The target is a tetratricopeptide repeat-containing protein from Actinomycetes.

Target sequence: MLTPEFKSGTSSDEGRTLLPSLAAQLTGDPDTARDGFERVFKARKGTHSGDVADVLLGNLLIQSGDPAAALEPLSYTRGRCDGTFAGYAAHLEWHVLIGQDEKERASKVLQ

Starting nanobody binder: QVQLVESGGGLVQAGGSLRLSCAASRSTDIPTNMGWYRQAPGKQRELVADIKSSGRTIYADSVKGRFTIARDNAKNTAYLQMNSLKPEDTAVYYCNAFFPDYDYSDLWGQGTQVTVSS

Here is the predicted structure of the unmutated complex.
């Protein structure tokens, strides 16, 4: 069975890979930014750079008024037991769930 | 236990078409996404296409205009229509789906070989 688990380290390539998507976000093109973050996340699942893209995607969706859509990327990153961003993703996910009046789900995310 | 069952691979001439399918067995939950990745020998696995339960799609640049992904949420099944196939599309194609329940499940299929001959 092929496992999706990958090991990666931080590199300067991470910033260069995400730069077009960040630029799109900063210049007011959130649809292009969303597409770019999703592409990096999907291409690098299970790695540090994938987690960075995933958190950036979650933040973008919250800021652009689609917080329900952020639950998918945030729950994926929270679920990675060895991920650097798991706690941060859980915090964002909690905020989304509280905003949706999902108090039981929100409390479980932080546990 | 949820499993992804893949089918539809095989050998095809360049310019031909194949249709891959991937069904999530034994699940009443709808995955947030279903998608396809591919890996050729000696290369890293790469995204091919992904589709959300909402219908939003993502394609690799190398397949845009040639491949179409679709899903049937009632059957928890995704389909990848691959047209105008090229030898560089030769790879093992893996289905992927994420189920965001409290038990967290990021599932992968066993892979199906697609071989495009010149």
């Amino acid at each position: 069975m092929l496992t999706p688990e990958f090991k990666s380290g931080t590199s300067s390539d991470e910033g260069r890979t995400l730069l077009p998507s960040l630029a799109a976000q900063l210049t007011g093109d959130p649809d292009t930014a969303r597409d770019g973050f999703e592409r990096v996340f999907k291409a690098r699942k299970g790695t540090h750079s994938g987690d960075v893209a995933d958190v950036l995607l979650g933040n973008l969706l919250i800021q652009s008024g689609d917080p329900a859509a952020a639950l998918e990327p945030l729950s994926y990153t929270r679920g990675r037991c060895d991920g650097t961003f798991a706690g941060y993703a859980a915090h964002l996910e909690w905020h989304v769930l509280i905003g949706q009046d999902e108090k039981e789900r929100a409390s479980k995310v932080l546990q | 236990q949820v499993q992804l069952v893949e089918s539809g691979g095989g050998l095809v001439q360049a310019g031909g078409s194949l249709r891959l399918s991937c069904a999530a067995s034994r699940s009443t939950d709808i995955p947030t996404n279903m998608g396809w990745y591919r890996q050729a020998p000696g290369k890293q696995r790469e995204l091919v296409a992904d589709i959300k339960s909402s219908g939003r799609t993502i394609y690799a640049d190398s397949v845009k205009g040639r491949f179409t992904i679709a899903r049937d949420n009632a059957k928890n099944t995704a389909y990848l229509q691959m047209n105008s196939l090229k030898p560089e599309d030769t790879a093992v194609y893996y289905c992927n789906a994420f189920f965001p329940d409290y038990d967290y499940s990021d599932l992968w299929g066993q892979g199906t070989q697609v071989t495009v001959s010149s």

Every structure and effect described here is computed, and none is measured.

## Design 1

Does binding rise with glutamine in place of the binder's Tyr59?

Prediction: No, it stays about flat. This CDR2 residue hydrogen-bonds to target Arg39 through its backbone, which either amino acid can supply. The starting design is kept.

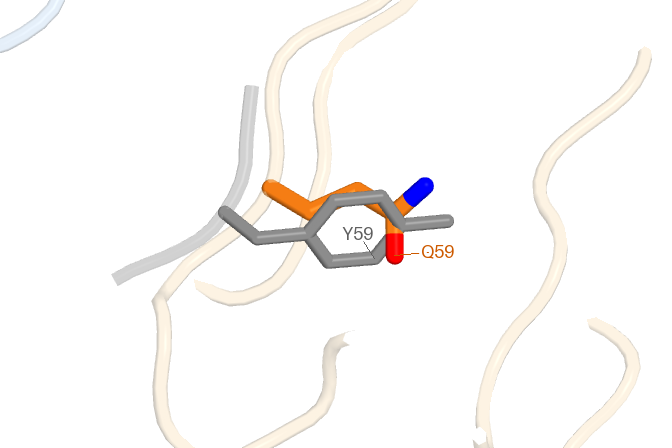
Glutamine in place of Tyr59, with the old side chain gray and the new one orange; target residues, otherwise blue, are too distant to appear. In every panel, a dashed line is a polar contact in that particular model; only those that persist from model to model count as bonds in the text.

## Design 2

True or false: serine in place of Asn33, with glutamine in place of Tyr59, boosts the binder's affinity?

Prediction: True, affinity goes up. In CDR1, Asn33 only grazes target Lys42 and Glu72, whereas serine hydrogen-bonds to both. Gln59 alone is neutral, so the gain probably comes from serine's compact hydroxyl, which can both donate and accept. Both substitutions carry forward.

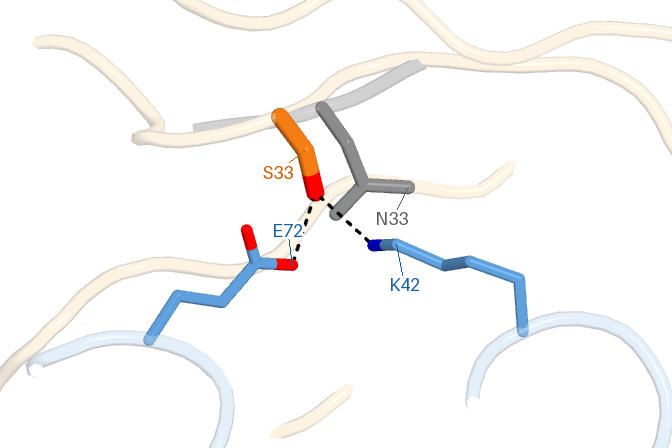
Serine in place of Asn33, with target Lys42 and Glu72.

## Design 3

Would tyrosine in place of the binder's Pro100 disrupt binding?

Prediction: No, it enhances binding. This CDR3 proline hardly reaches target Arg105. Tyrosine rests against target Leu71, Ser75 and Glu93 and hydrogen-bonds to Glu93. The added surface seems to outweigh binder Phe98 losing touch with Ser75, and Tyr100 is kept.

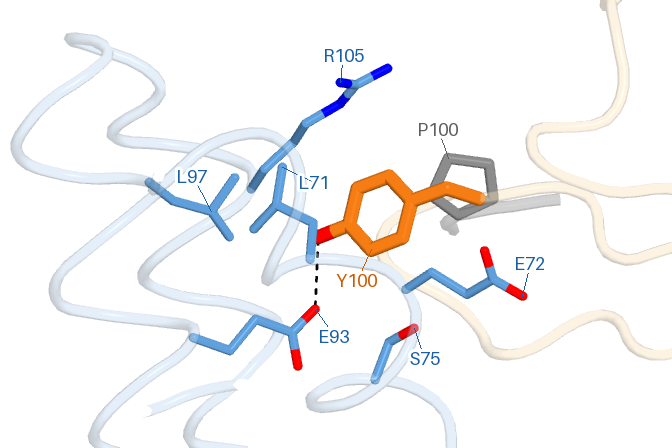
Tyrosine in place of Pro100, with target Leu71, Ser75, Glu93 and Arg105.

## Design 4

Does tyrosine in place of Arg56 weaken or strengthen the binder's grip?

Prediction: It strengthens it. In CDR2, arginine forms a salt bridge with target Glu38 but lies against the similarly charged Arg34. Tyrosine contacts both, plausibly preserving the fit without the repulsion. Tyr56 joins the best design so far.

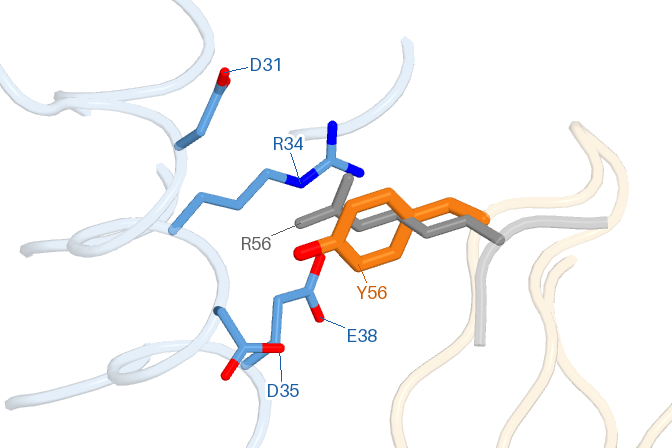
Tyrosine in place of Arg56, with target Arg34 and Glu38.

## Design 5

What is the verdict on serine in place of Thr32 and tryptophan in place of Tyr56 in the binder?

Prediction: Detrimental. In CDR1, Ser32 loses threonine's hydrogen bond to target Glu72. Trp56 lies against target Asp31, Arg34 and Asp35 but leaves Glu38. Either loss could matter, and neither substitution is kept.

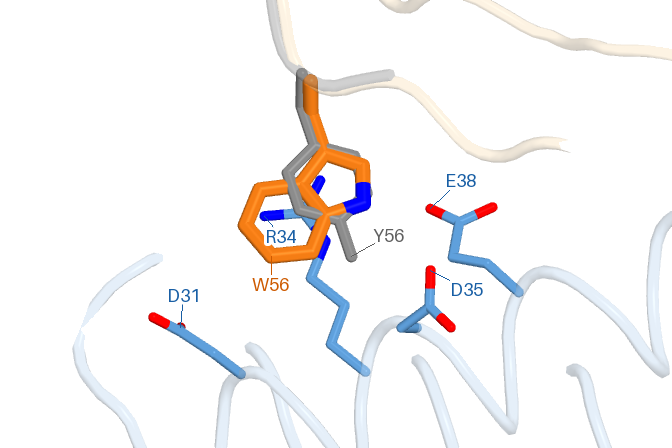
Tryptophan in place of Tyr56, with target Asp31, Arg34, Asp35 and Glu38.

## Design 6

Does binding rise with tyrosine in place of the binder's Asp101?

Prediction: No, it falls sharply. The CDR3 aspartate only brushes target Arg78, and tyrosine finds no lasting partner. Binder Thr32 also loses its hydrogen bond to target Glu72. These small changes do not fully explain so large a drop. Asp101 stays.

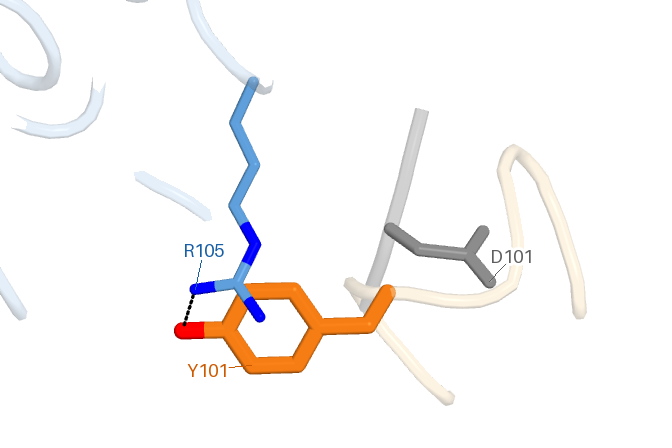
Tyrosine in place of Asp101, with target Arg105.

## Design 7

True or false: isoleucine in place of Tyr56 boosts the binder's affinity?

Prediction: False; affinity goes far down. Isoleucine fails to hold tyrosine's contacts with target Arg34 and Glu38. The binder shifts, and its Ile58 leaves target Lys42. A shorter, branched side chain probably cannot span the patch that the ring covers, so Tyr56 remains.

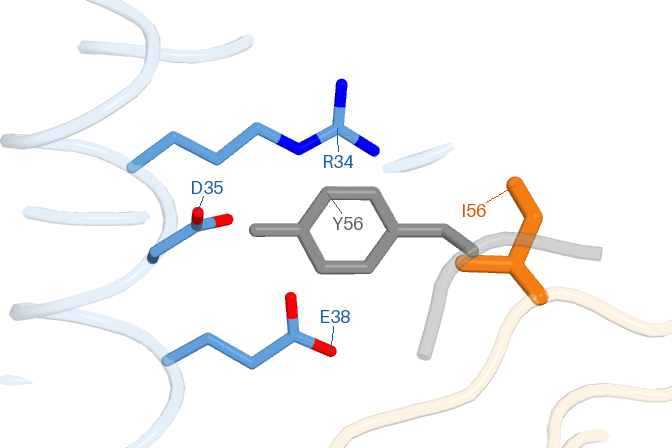
Isoleucine in place of Tyr56, with target Arg34, Asp35 and Glu38.

## Design 8

Would methionine in place of Asn96 and leucine in place of Asp106, both in the binder's CDR3, disrupt binding?

Prediction: Yes, severely. Asn96 hydrogen-bonds to target Lys45, and Asp106 forms a salt bridge with it. Nonpolar side chains can do neither, which may explain the loss, but the variant cannot be placed reliably on the target. Both substitutions are dropped.

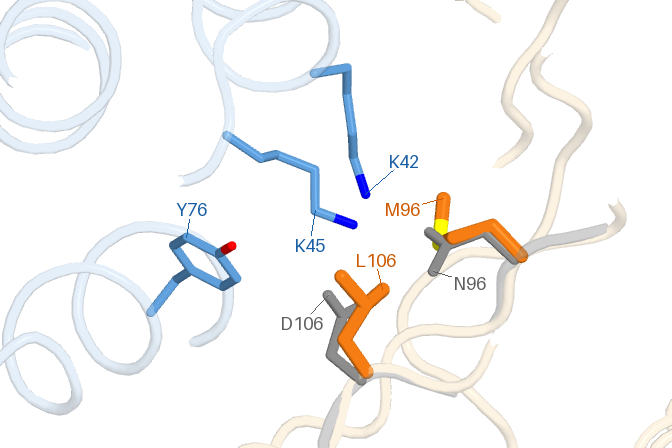
Methionine in place of Asn96 and leucine in place of Asp106, overlaid on the earlier pose with target Lys42, Lys45 and Tyr76.

## Design 9

Do asparagine in place of Ser33 and proline in place of Tyr100 weaken or strengthen the binder's grip?

Prediction: They weaken it greatly. Position 33 gives up its hydrogen bonds to target Lys42 and Glu72, while proline leaves target Leu71 and Glu93 and only skims Ser75 and Arg78. Both reversions probably contribute, and neither is kept.

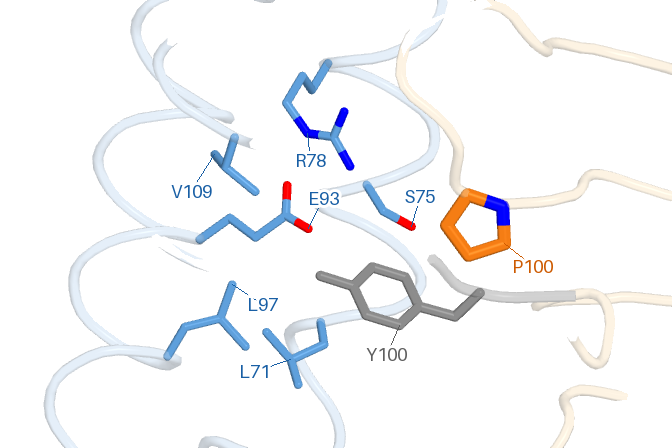
Proline in place of Tyr100, with target Leu71, Ser75, Arg78 and Glu93.

## Design 10

What is the verdict on aspartate in place of Asn96 and tyrosine in place of Phe98 in the binder's CDR3?

Prediction: Beneficial. Aspartate turns a hydrogen bond with target Lys45 into a salt bridge. Tyr98 keeps the ring contacts with target Glu72 and Tyr76 and adds a hydrogen bond to Ser75. Their contributions cannot be separated, and both carry forward.

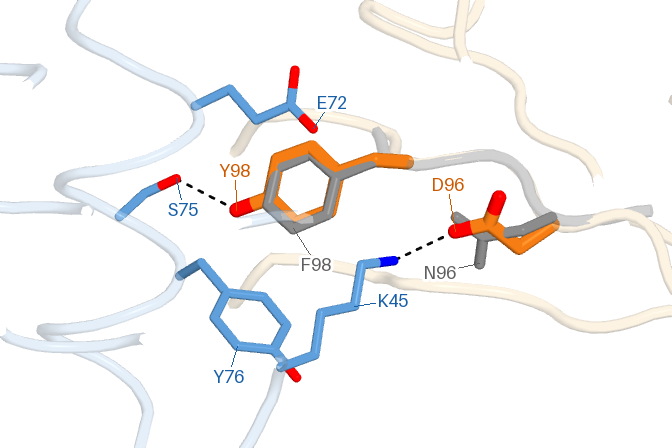
Aspartate in place of Asn96 and tyrosine in place of Phe98, with target Lys45, Glu72, Ser75 and Tyr76.

## Design 11

Does binding rise with histidine in place of the binder's Tyr56?

Prediction: No, it falls. Histidine still meets target Arg34 but misses Glu38, perhaps because its ring is smaller. Binder Asp61 also loses its salt bridge to target Arg39. Tyr56 is retained.

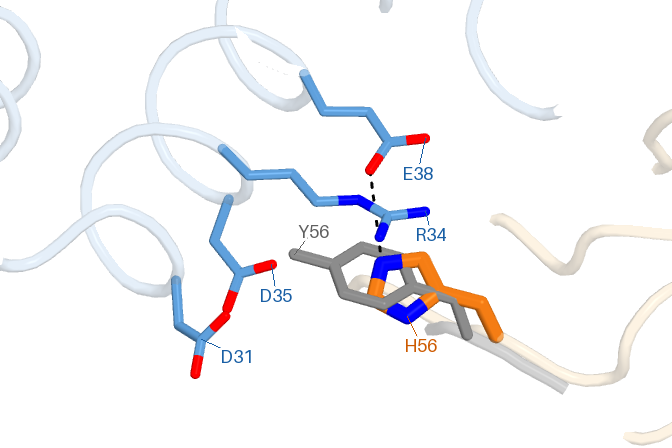
Histidine in place of Tyr56, with target Arg34 and Glu38.

## Design 12

True or false: arginine in place of Tyr56, with asparagine in place of Asp96, boosts the binder's affinity?

Prediction: False; affinity goes down. Arginine regains its salt bridge with target Glu38 but again puts positive charge beside Arg34. Asn96 offers target Lys45 a hydrogen bond instead of a salt bridge. Both may worsen the charge match, and neither is adopted.

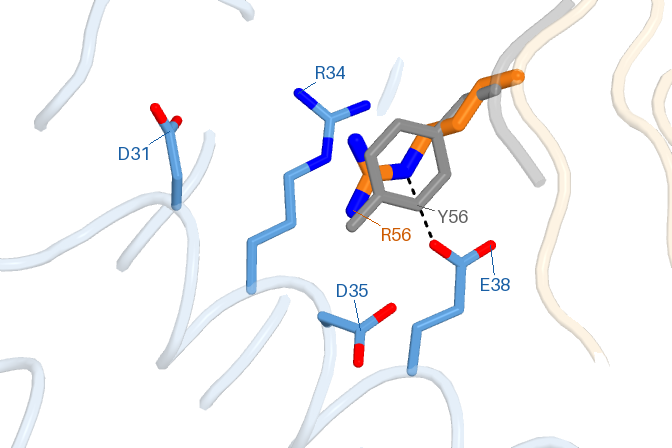
Arginine in place of Tyr56, with target Arg34 and Glu38.

## Design 13

Would glycine in place of Ser33 and tryptophan in place of Tyr104 in the binder disrupt binding?

Prediction: Yes, severely. Glycine lacks the hydroxyl with which Ser33 can bond to target Lys42 and Glu72, and tryptophan adds bulk where CDR3's Tyr104 just grazes target Ser75. The variant's placement is too uncertain to show which matters. Both are discarded.

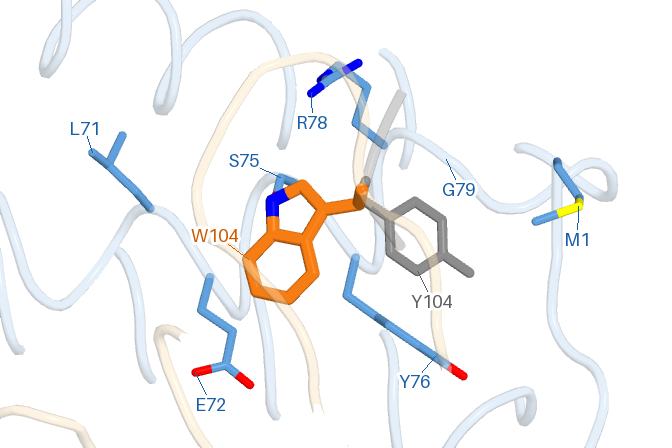
Tryptophan in place of Tyr104, overlaid on the earlier pose with target Ser75, Tyr76, Arg78 and Gly79.

## Design 14

Do aspartate in place of Tyr56 and alanine in place of Asp106 weaken or strengthen the binder's grip?

Prediction: They weaken it greatly. Alanine cannot keep the salt bridge to target Lys45, and Asp56 would replace a ring with negative charge near target Glu38. These are only possible causes, as no dependable bound arrangement emerges. The best design so far stands.

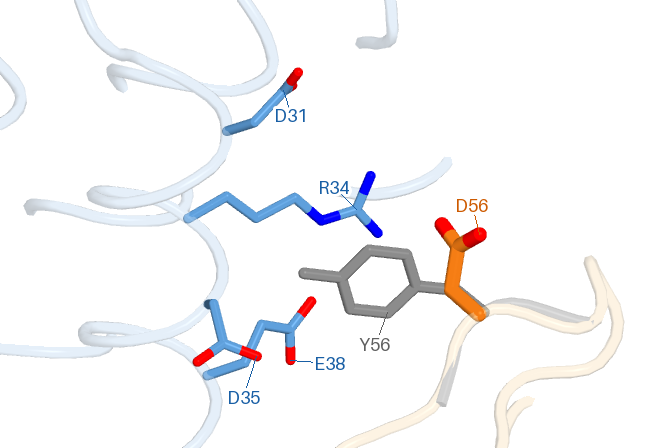
Aspartate in place of Tyr56, overlaid on the earlier pose with target Asp31, Arg34, Asp35 and Glu38.

## Design 15

What is the verdict on arginine in place of Tyr56 and leucine in place of Ile58 in the binder's CDR2?

Prediction: Detrimental. Arginine pairs with target Asp35 and Glu38 yet still sits beside positive Arg34. Leucine keeps isoleucine's contacts with target Glu38 and Arg39 but loses Lys42, and binder Asp61 no longer bridges to Arg39. Either substitution could be responsible, and neither is kept.

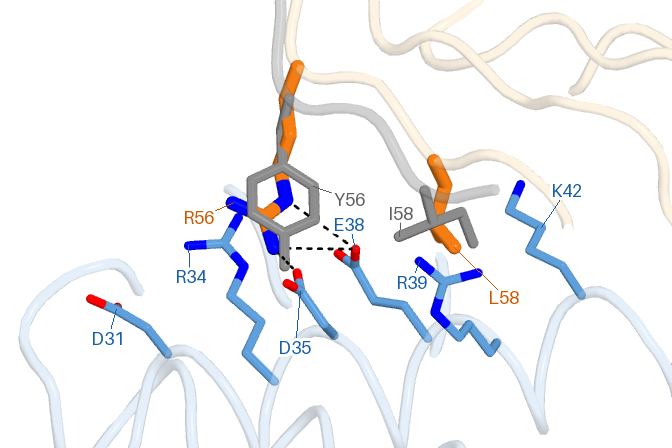
Arginine in place of Tyr56 and leucine in place of Ile58, with target Arg34, Asp35, Glu38, Arg39 and Lys42.

## Design 16

Does binding rise with phenylalanine in place of Tyr56 and tryptophan in place of Tyr100 in the binder?

Prediction: No, it falls sharply. Phe56 still lies against target Arg34 and Glu38. Trp100 trades close contact with target Ser75 and Glu93 for Leu97, while keeping a hydrogen bond to Glu93. The contacts leave the size of the drop unexplained. Both tyrosines stay.

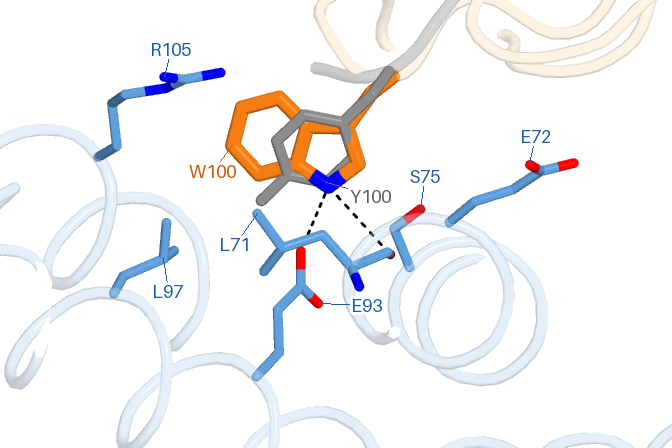
Tryptophan in place of Tyr100, with target Leu71, Ser75, Glu93 and Leu97.

## Design 17

True or false: leucine in place of Tyr100 boosts the binder's affinity?

Prediction: False; affinity stays about level. Leucine loses target Ser75 and Glu93 but keeps Leu71 and makes a backbone hydrogen bond to target Arg105. This suggests that tyrosine's bond to Glu93 is replaceable. With no clear gain, Tyr100 is kept.

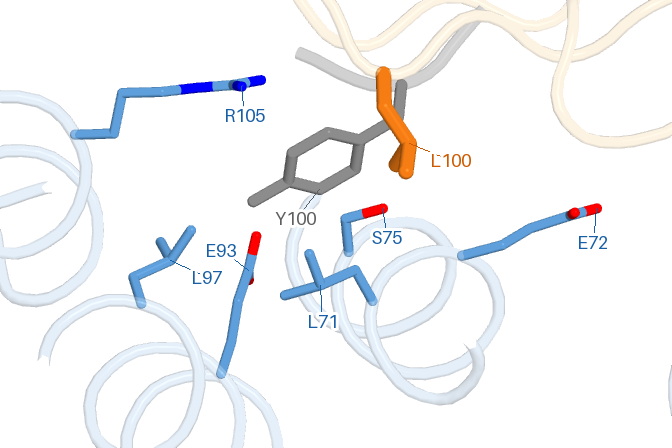
Leucine in place of Tyr100, with target Leu71, Ser75, Glu93 and Arg105.

## The best design

Design 10 is the best overall, with a confidently modelled interface and far better predicted binding than the start. It carries Ser33, Tyr56, Gln59, Asp96, Tyr98 and Tyr100.

Final sequence: QVQLVESGGGLVQAGGSLRLSCAASRSTDIPTSMGWYRQAPGKQRELVADIKSSGYTIQADSVKGRFTIARDNAKNTAYLQMNSLKPEDTAVYYCDAYFYDYDYSDLWGQGTQVTVSS

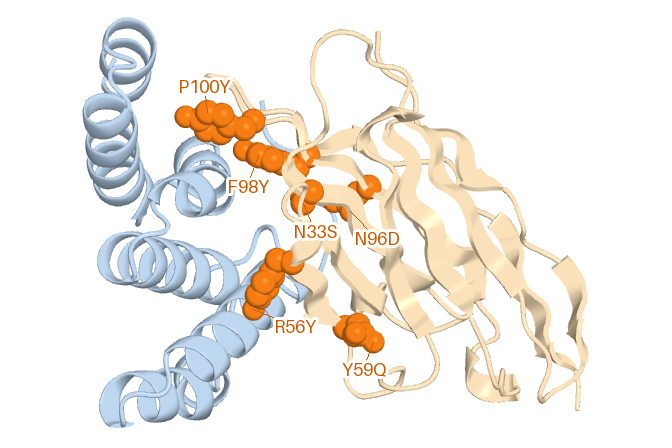
The final complex, with the target pale blue, the binder pale orange and the substituted side chains as orange spheres.

## What this target wants

The predictions favor polar partners for the target's lysines. Target Lys42 is held by a small hydroxyl at binder position 33, alongside binder Tyr37, Leu47, Asp50 and Ile58. Target Lys45 pairs with aspartates at binder positions 96 and 106, though neither position is varied alone.

They also favor tyrosine at binder position 56, across target Arg34 and Glu38, and tyrosine or leucine at 100, against target Leu71. Binder Tyr98, favored together with Asp96, supplies a ring for target Glu72 and Tyr76 and a hydrogen bond to Ser75. Binder position 59 accepts tyrosine or glutamine.

In the binder, the predictions argue against arginine, histidine or isoleucine at 56, proline at 100 and tyrosine at 101. Removing the hydroxyl at 33 or the charge at 106, or introducing tryptophan at 56, 100 or 104, also looks risky, although that evidence comes from paired substitutions.